The target, an AbrB family transcriptional regulator from Thermoproteaceae: MGEEEGRRRSRSVDVEGELSKLPVDVSREDDELVVKVGKGRRLPEDEFRNTISKLKRMGFKFDPDTKTWRKRT

The starting antibody Fv: VH: QLQLQESGPGLVKPSETLTLTCTVSGGSISGLFDLWVWIRQPPGKGLEWIGHIDHLGDADYNPSLKSRVTVSVDTSKNQFSLKLNSVAATDTALYYCAREDDLRKPGALDIWGQGTLVTVSS VL: QSALTQPASVSGSPGQSITISCTGTSSNIGGRSSISWYQQHPGKAPELMIYKVSERPSGVSDRFSGSKSGNTASLTISGLQAEDEADYYCSSLASNYRVVFGGGTKLTVL

Predicted starting complex, target first:
Amino acid sequence: MGEEEGRRRSRSVDVEGELSKLPVDVSREDDELVVKVGKGRRLPEDEFRNTISKLKRMGFKFDPDTKTWRKRT
Amino acid sequence: QLQLQESGPGLVKPSETLTLTCTVSGGSISGLFDLWVWIRQPPGKGLEWIGHIDHLGDADYNPSLKSRVTVSVDTSKNQFSLKLNSVAATDTALYYCAREDDLRKPGALDIWGQGTLVTVSS
Amino acid sequence: QSALTQPASVSGSPGQSITISCTGTSSNIGGRSSISWYQQHPGKAPELMIYKVSERPSGVSDRFSGSKSGNTASLTISGLQAEDEADYYCSSLASNYRVVFGGGTKLTVL
Repeated sequence: MGEEEGRRRSRSVDVEGELSKLPVDVSREDDELVVKVGKGRRLPEDEFRNTISKLKRMGFKFDPDTKTWRKRT
Repeated sequence: QLQLQESGPGLVKPSETLTLTCTVSGGSISGLFDLWVWIRQPPGKGLEWIGHIDHLGDADYNPSLKSRVTVSVDTSKNQFSLKLNSVAATDTALYYCAREDDLRKPGALDIWGQGTLVTVSS
Repeated sequence: QSALTQPASVSGSPGQSITISCTGTSSNIGGRSSISWYQQHPGKAPELMIYKVSERPSGVSDRFSGSKSGNTASLTISGLQAEDEADYYCSSLASNYRVVFGGGTKLTVL
């Protein structure tokens, strides 16, 4: 039984499916998925925290220059 | 308000492991955009970023130290820690912990501990 | 990650303005806005003086200002005072999201 556990399935289908459940806009730039939180509106604090925590757990990194969350594909 | 205090041994023997702990008081270590940072400064020398960790345990490290360094967080104690393996004389330095607010002041260390001197000597 | 280059020392007389440079690359200075400056007096921890290229934290004198042009960031201290004698470090949150420091500049006030 091979050890597959230490590796997240970051296939674009699963990640993009999870992203579609969040209040975010998703785009691609070069080899990155780019996520902007809020869909153009101010989120309630609980929803904002939940969204950010999920993005972090999915492996996204915050880029403060663009205010976007990024993950290499 | 928010304060940081380093603790740990001041003297470590070569080839041993250095362990330091930073205690956060006056605020929670669990801030959503807070990064908890270790920096060192050899006597009379410049500042070197060692690495950082968030409250979820996600860490990143200076590539020059990555093979020997681990940073960890214990949110129940409001602490984060540095472990540096296989120390040598060149690891003698003042060690600082610091806070970065990745949202409002990205890349900026706006709160520092007082620093603790660690000497590596036989 | 490229090192950030600072002059080893600069000096000035009370009342003068001085500028400390911090030169890097497009990946750590030119293309970045997360650039900071620290003042360190002997025996003390560094203190944040400037973040985001030109922003001052609360409590920092407006004699301290920051700017960037191309791959060079600059700290300017106007109205130089004896207590400004210290070591100064620039830093950047580089494109790999790691902090890098400059080598430091010793400011002497004559």

Binder residues carry H: or L: for the heavy or light chain, and target residues have no prefix. Numbering is sequential along each chain and follows no antibody scheme. All structures and changes in binding are predictions, not measurements.

The site spans a helix bearing F48, R49, I52 and K56, and strands from K61 to R70 that turn through a loop at P64 and D65. In the starting design, H:L32 and H:F33 cover its hydrophobic part, while H:D54 and H:D58 form salt bridges with K56 and K61, respectively. CDR-H3 rests on F62 and P64. The light chain meets D65 through L:R32 and L:S33, and lays L:Y97 against K61 and D63.

## Variant 1: H:L32I

H:L32I leaves predicted binding about the same. At this CDR-H1 position, isoleucine lies against R49 and I52 as leucine does, and keeps the backbone hydrogen bond to K56. Nearby, H:S30 gains a backbone hydrogen bond to R49. The helix seems to accept either aliphatic shape, and the starting design stays in place.

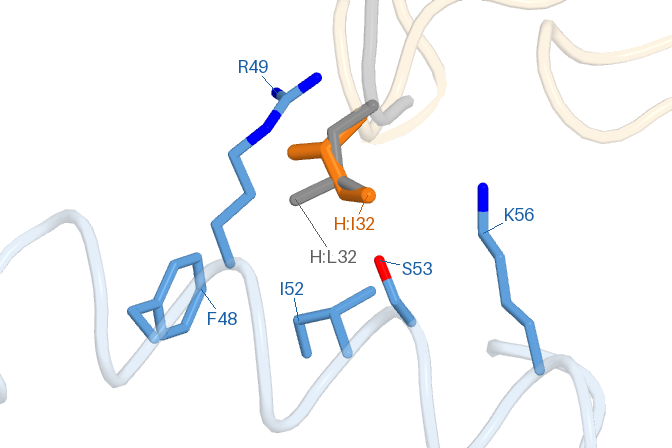
H:L32I beside F48, R49, I52, S53 and K56, with the old side chain gray, the new one orange and target residues blue. In every panel, a dashed line is a polar contact in that particular model; the text follows the consensus of the predictions, so the two can differ.

## Variant 2: L:R32P + L:Y97R

The pair L:R32P + L:Y97R is predicted to bind worse and is dropped. It replaces the arginine that pairs with D65 and the tyrosine lying on K61 and D63. No reliable bound structure emerges, so the new contacts are unknown. Proline cannot make the salt bridge, and arginine might be repelled by K61, but their effects cannot be separated.

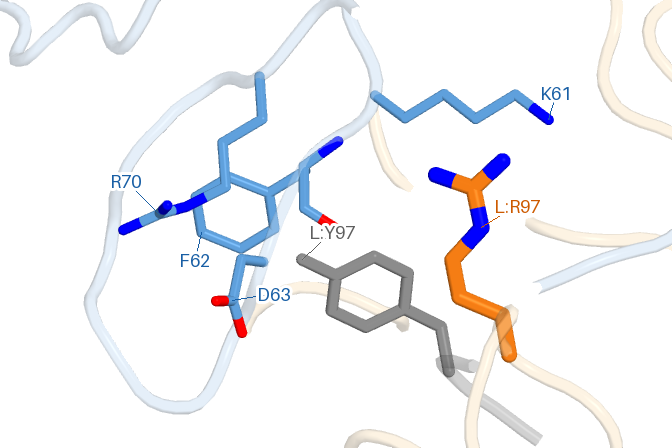
L:Y97R with target residues K61, F62, D63 and R70.

## Variant 3: H:D102N + H:L103W

With H:D102N + H:L103W in CDR-H3, the design is expected to be a stronger binder. Tryptophan keeps leucine's contact with F62 and also reaches K67, adding packing and a backbone hydrogen bond. H:N102, like the aspartate, only grazes F62 and P64, while H:L32 gains contact with F48. The broad indole plausibly covers more surface, though either substitution could contribute. Both enter the best design so far.

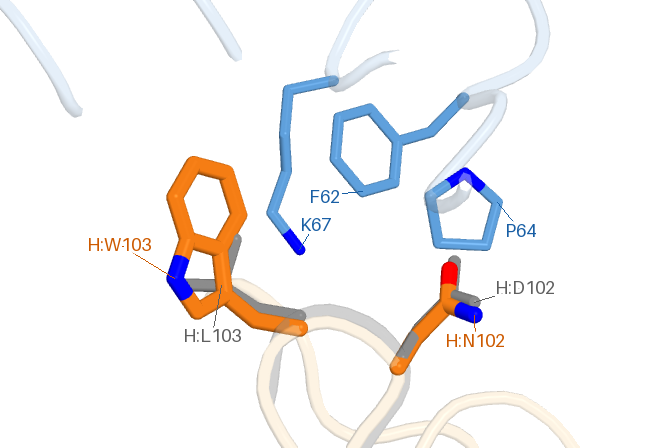
H:D102N + H:L103W near F62, P64 and K67.

## Variant 4: H:D54T + L:Y97L

The predicted effect of H:D54T + L:Y97L is strongly negative, and neither is kept. Threonine gives up the CDR-H2 salt bridge to K56 and finds no lasting contact. Leucine still meets K61 and D63, and CDR-L1 gains contacts with D63 and D65, but H:L32 leaves F48. The lost charge pair is a likely cause, although removing the aromatic ring may also matter.

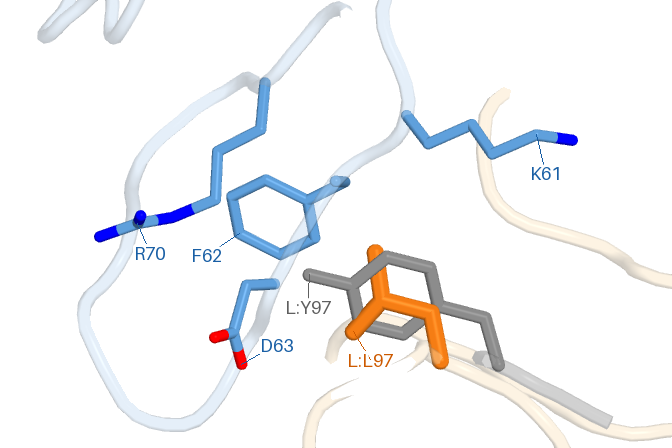
L:Y97L alongside K61, F62, D63 and R70.

## Variant 5: H:L56D

H:L56D is predicted to bind better and is carried forward. Leucine at this CDR-H2 position simply rests against K56, whereas aspartate keeps that contact and adds a salt bridge. H:S30 gains a backbone hydrogen bond to R49 as H:L32 loses its own to K56. The lysine appears to welcome another carboxylate beside H:D54.

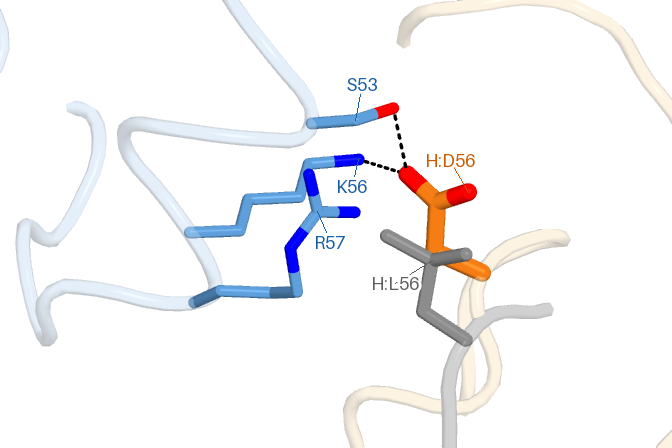
H:L56D next to S53, K56 and R57.

## Variant 6: H:D56Y

H:D56Y is expected to give a weaker binder than the best design so far. Tyrosine lies against S53 and K56, and H:N102 settles onto P64, but the salt bridge from H:D56 is gone. Charge pairing seems more valuable here than a larger contact surface, so aspartate stays.

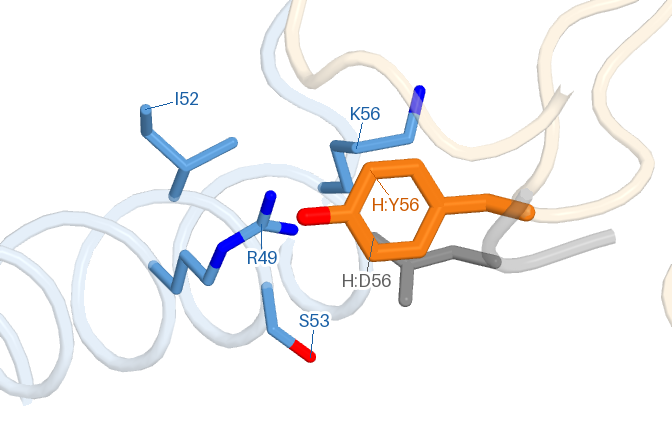
H:D56Y with R49, I52, S53 and K56.

## Variant 7: H:F33W + L:R32H

Combining H:F33W + L:R32H gives a design predicted to bind far worse, which is set aside. H:F33 sits among F48, I52, F62 and W69, while L:R32 by now only brushes D65. Neither replacement holds a stable contact, and the binding pose moves. Tryptophan may be too bulky for that hydrophobic cluster, though a contribution from histidine cannot be excluded.

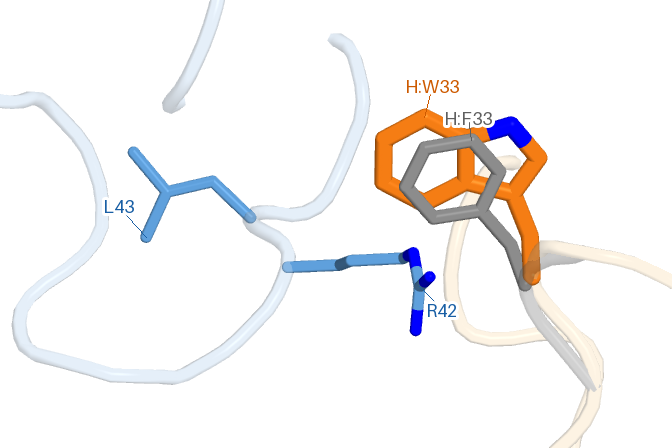
H:F33W near R42 and L43, with the previous binder superimposed on the new pose.

## Variant 8: H:N102D

Restoring aspartate with H:N102D has a negative predicted effect. Asparagine only skims F62 and P64; aspartate sits more firmly on P64, while H:F33 loses contact with I52. The contacts give no clear explanation, but a negative charge may be unwelcome near D63 and D65. H:N102 is retained, and this single substitution supports a contribution of its own alongside H:W103.

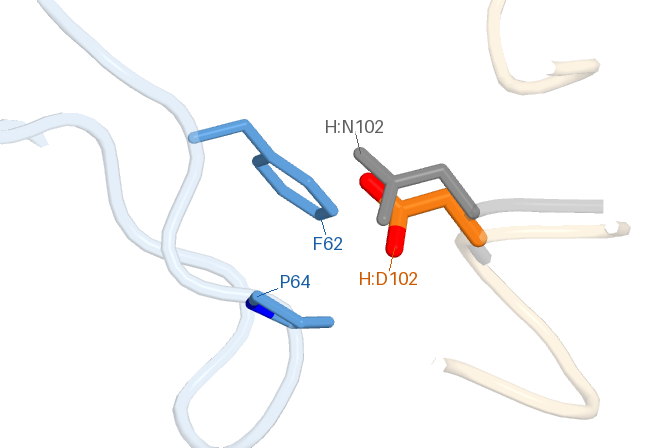
H:N102D beside F62 and P64.

## Variant 9: H:S30R

Predicted binding is essentially unchanged by H:S30R. The hydrogen bond from this CDR-H1 position to R49 survives, as a backbone bond can when the side chain changes. Arginine also brings a positive charge close to R49, with no evident net cost. Serine remains.

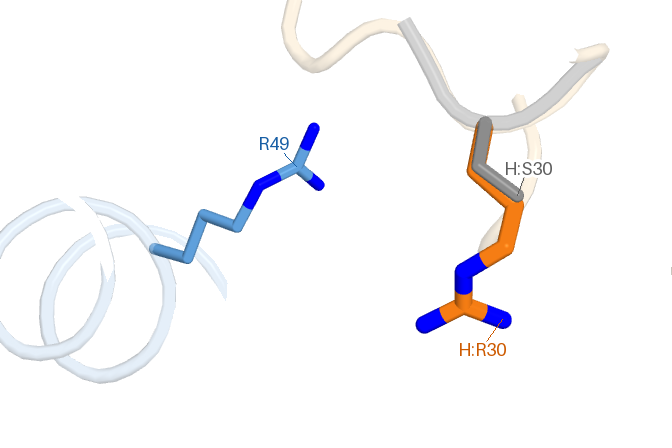
H:S30R and target residue R49.

## Variant 10: H:L32D + H:D56Q

H:L32D + H:D56Q is predicted to bind worse and is not adopted. H:D32 still touches R49 and I52 and forms a salt bridge with R49, but lacks leucine's contact with F48. H:Q56 trades the K56 salt bridge for hydrogen bonds to S53 and K56. Added CDR-L1 contacts with D63 and D65 do not compensate. The cost could come from placing charge beside hydrophobic residues, from weaker pairing with K56, or from both.

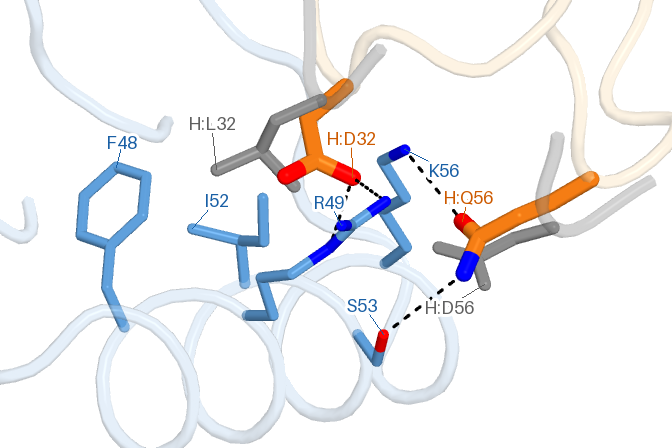
H:L32D + H:D56Q with F48, R49, I52, S53 and K56.

## Variant 11: H:H55Y + L:S33L

The predicted effect of H:H55Y + L:S33L is roughly neutral, so the best design so far stands. In CDR-H2, histidine grazes R49 and K56, and tyrosine only K56. In CDR-L1, leucine replaces serine's hydrogen bond to D65 with packing and a backbone hydrogen bond. L:R32 engages D63 and D65 and H:N102 meets P64, while H:S30 loses its bond to R49. Extra contacts evidently need not improve predicted binding.

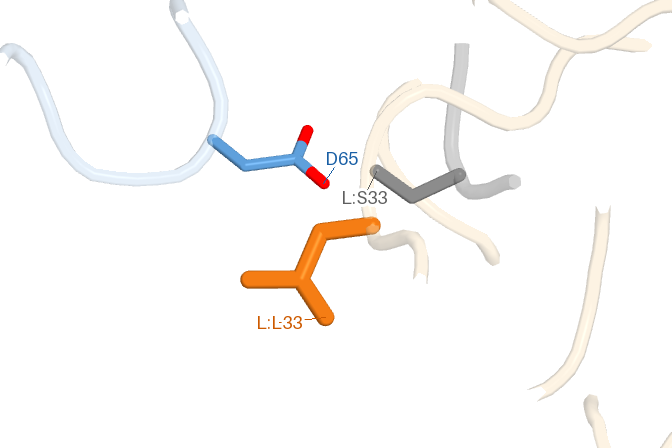
L:S33L beside target residue D65.

## Variant 12: H:D56Q + L:Y97V

H:D56Q + L:Y97V is expected to be a much weaker binder and is discarded. It removes a carboxylate paired with K56 and the CDR-L3 ring that spans K61, D63 and P64. The modelled complex is too uncertain to assign new contacts. Valine probably cannot cover the same stretch, but the lost charge may share responsibility.

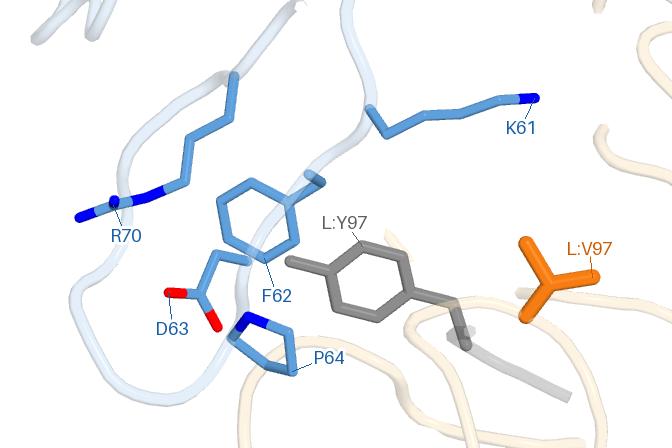
L:Y97V near K61, F62, D63, P64 and R70, with the variant superimposed on the earlier design's pose.

## Variant 13: L:S33L + L:V99T

For L:S33L + L:V99T the predicted effect is positive, and both join the best design so far. Leucine again exchanges serine's hydrogen bond for packing and a backbone bond to D65, with the same surrounding gains and loss as in variant 11. Neither L:V99 nor L:T99 makes sustained contact with the target. The contacts therefore do not explain the different outcomes: threonine may help indirectly, or H:H55Y may have masked a benefit of leucine.

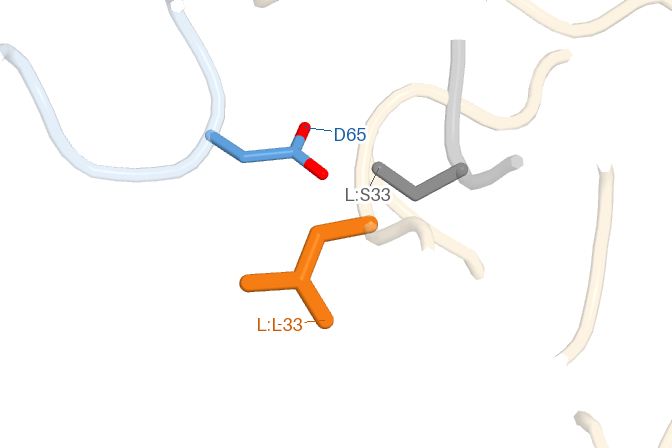
L:S33L shown with D65.

## Variant 14: H:P106F + L:G31Y

H:P106F + L:G31Y is predicted to bind about as well as the best design so far, and neither is kept. Phenylalanine extends proline's CDR-H3 contact with P64 to D65 and K67, and H:N102 gains contact with F62. L:Y31, like glycine, hardly reaches D65. There seems to be room for bulk around this loop, with little net reward.

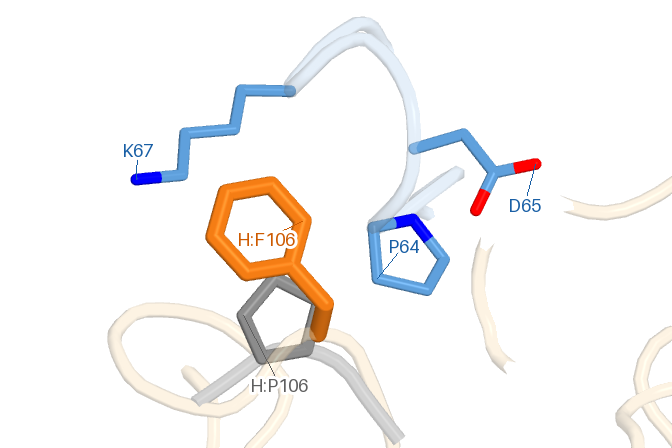
H:P106F next to P64, D65 and K67.

## Variant 15: L:L33D + L:S34K

L:L33D + L:S34K has a large negative predicted effect and is rejected. Beforehand, both positions make backbone hydrogen bonds to D65, with leucine adding packing and serine a further hydrogen bond. Afterwards, aspartate faces D65 with a like charge, and lysine merely brushes P64 and D65. L:R32 loses contacts with D63 and D65, and L:L93 leaves P64, although L:Y97 gains contacts with D63 and P64. Repulsion and crowding could each disrupt the fit around D65.

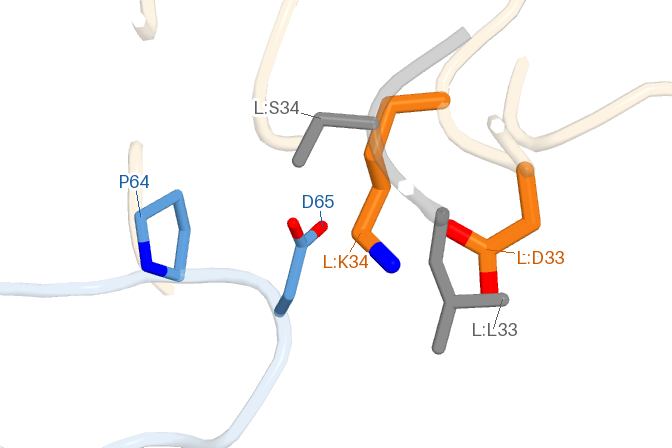
L:L33D + L:S34K near P64 and D65.

## The resulting design and the target's preferences

The best design overall is variant 13, which carries H:L56D + H:D102N + H:L103W + L:S33L + L:V99T. It is predicted to bind far better than the start, with a confidently modelled interface.

Its sequence: VH: QLQLQESGPGLVKPSETLTLTCTVSGGSISGLFDLWVWIRQPPGKGLEWIGHIDHDGDADYNPSLKSRVTVSVDTSKNQFSLKLNSVAATDTALYYCAREDNWRKPGALDIWGQGTLVTVSS VL: QSALTQPASVSGSPGQSITISCTGTSSNIGGRLSISWYQQHPGKAPELMIYKVSERPSGVSDRFSGSKSGNTASLTISGLQAEDEADYYCSSLASNYRTVFGGGTKLTVL

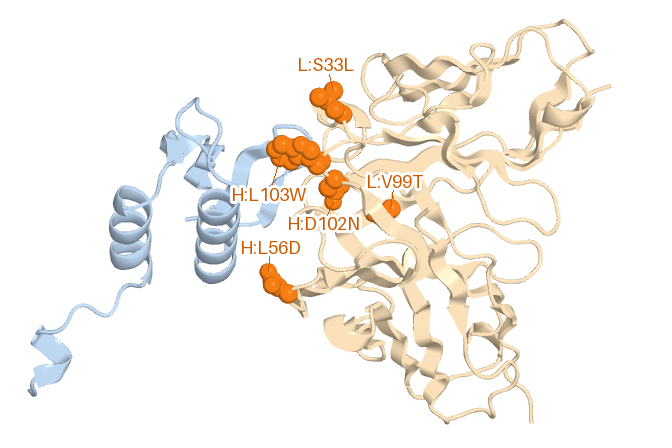
The whole final complex, with the target pale blue, the binder pale orange and side chains that differ from the start as orange spheres.

Along the helix, the predictions favor hydrophobic packing next to acidic partners for K56. H:L32 covers F48, R49 and I52, with isoleucine a tolerated alternative, and H:F33 fits among F48, I52, F62 and W69. H:D54 and H:D56 pair with K56. The evidence is clearest for H:D56, which is predicted to bind better than either leucine or tyrosine there.

Across the strands and loop, they favor neutral H:N102 over aspartate beside P64, which H:P106 and L:L93 also contact. The preferred design lays aromatic H:W103 on F62 and K67, and aromatic L:Y97 on K61 and D63. Positively charged L:R32 pairs with D63 and D65, while uncharged L:L33 and small, polar L:S34 hydrogen-bond to D65.

The predictions argue against removing the acids at K56, enlarging H:F33, charging H:L32, replacing L:R32 or L:Y97, and putting an acid or a long lysine in place of L:L33 and L:S34. Most of these cautions rest on paired substitutions, so the individual costs remain uncertain. Larger side chains at H:S30, H:H55, H:P106 and L:G31 bring no predicted gain in the variants tried.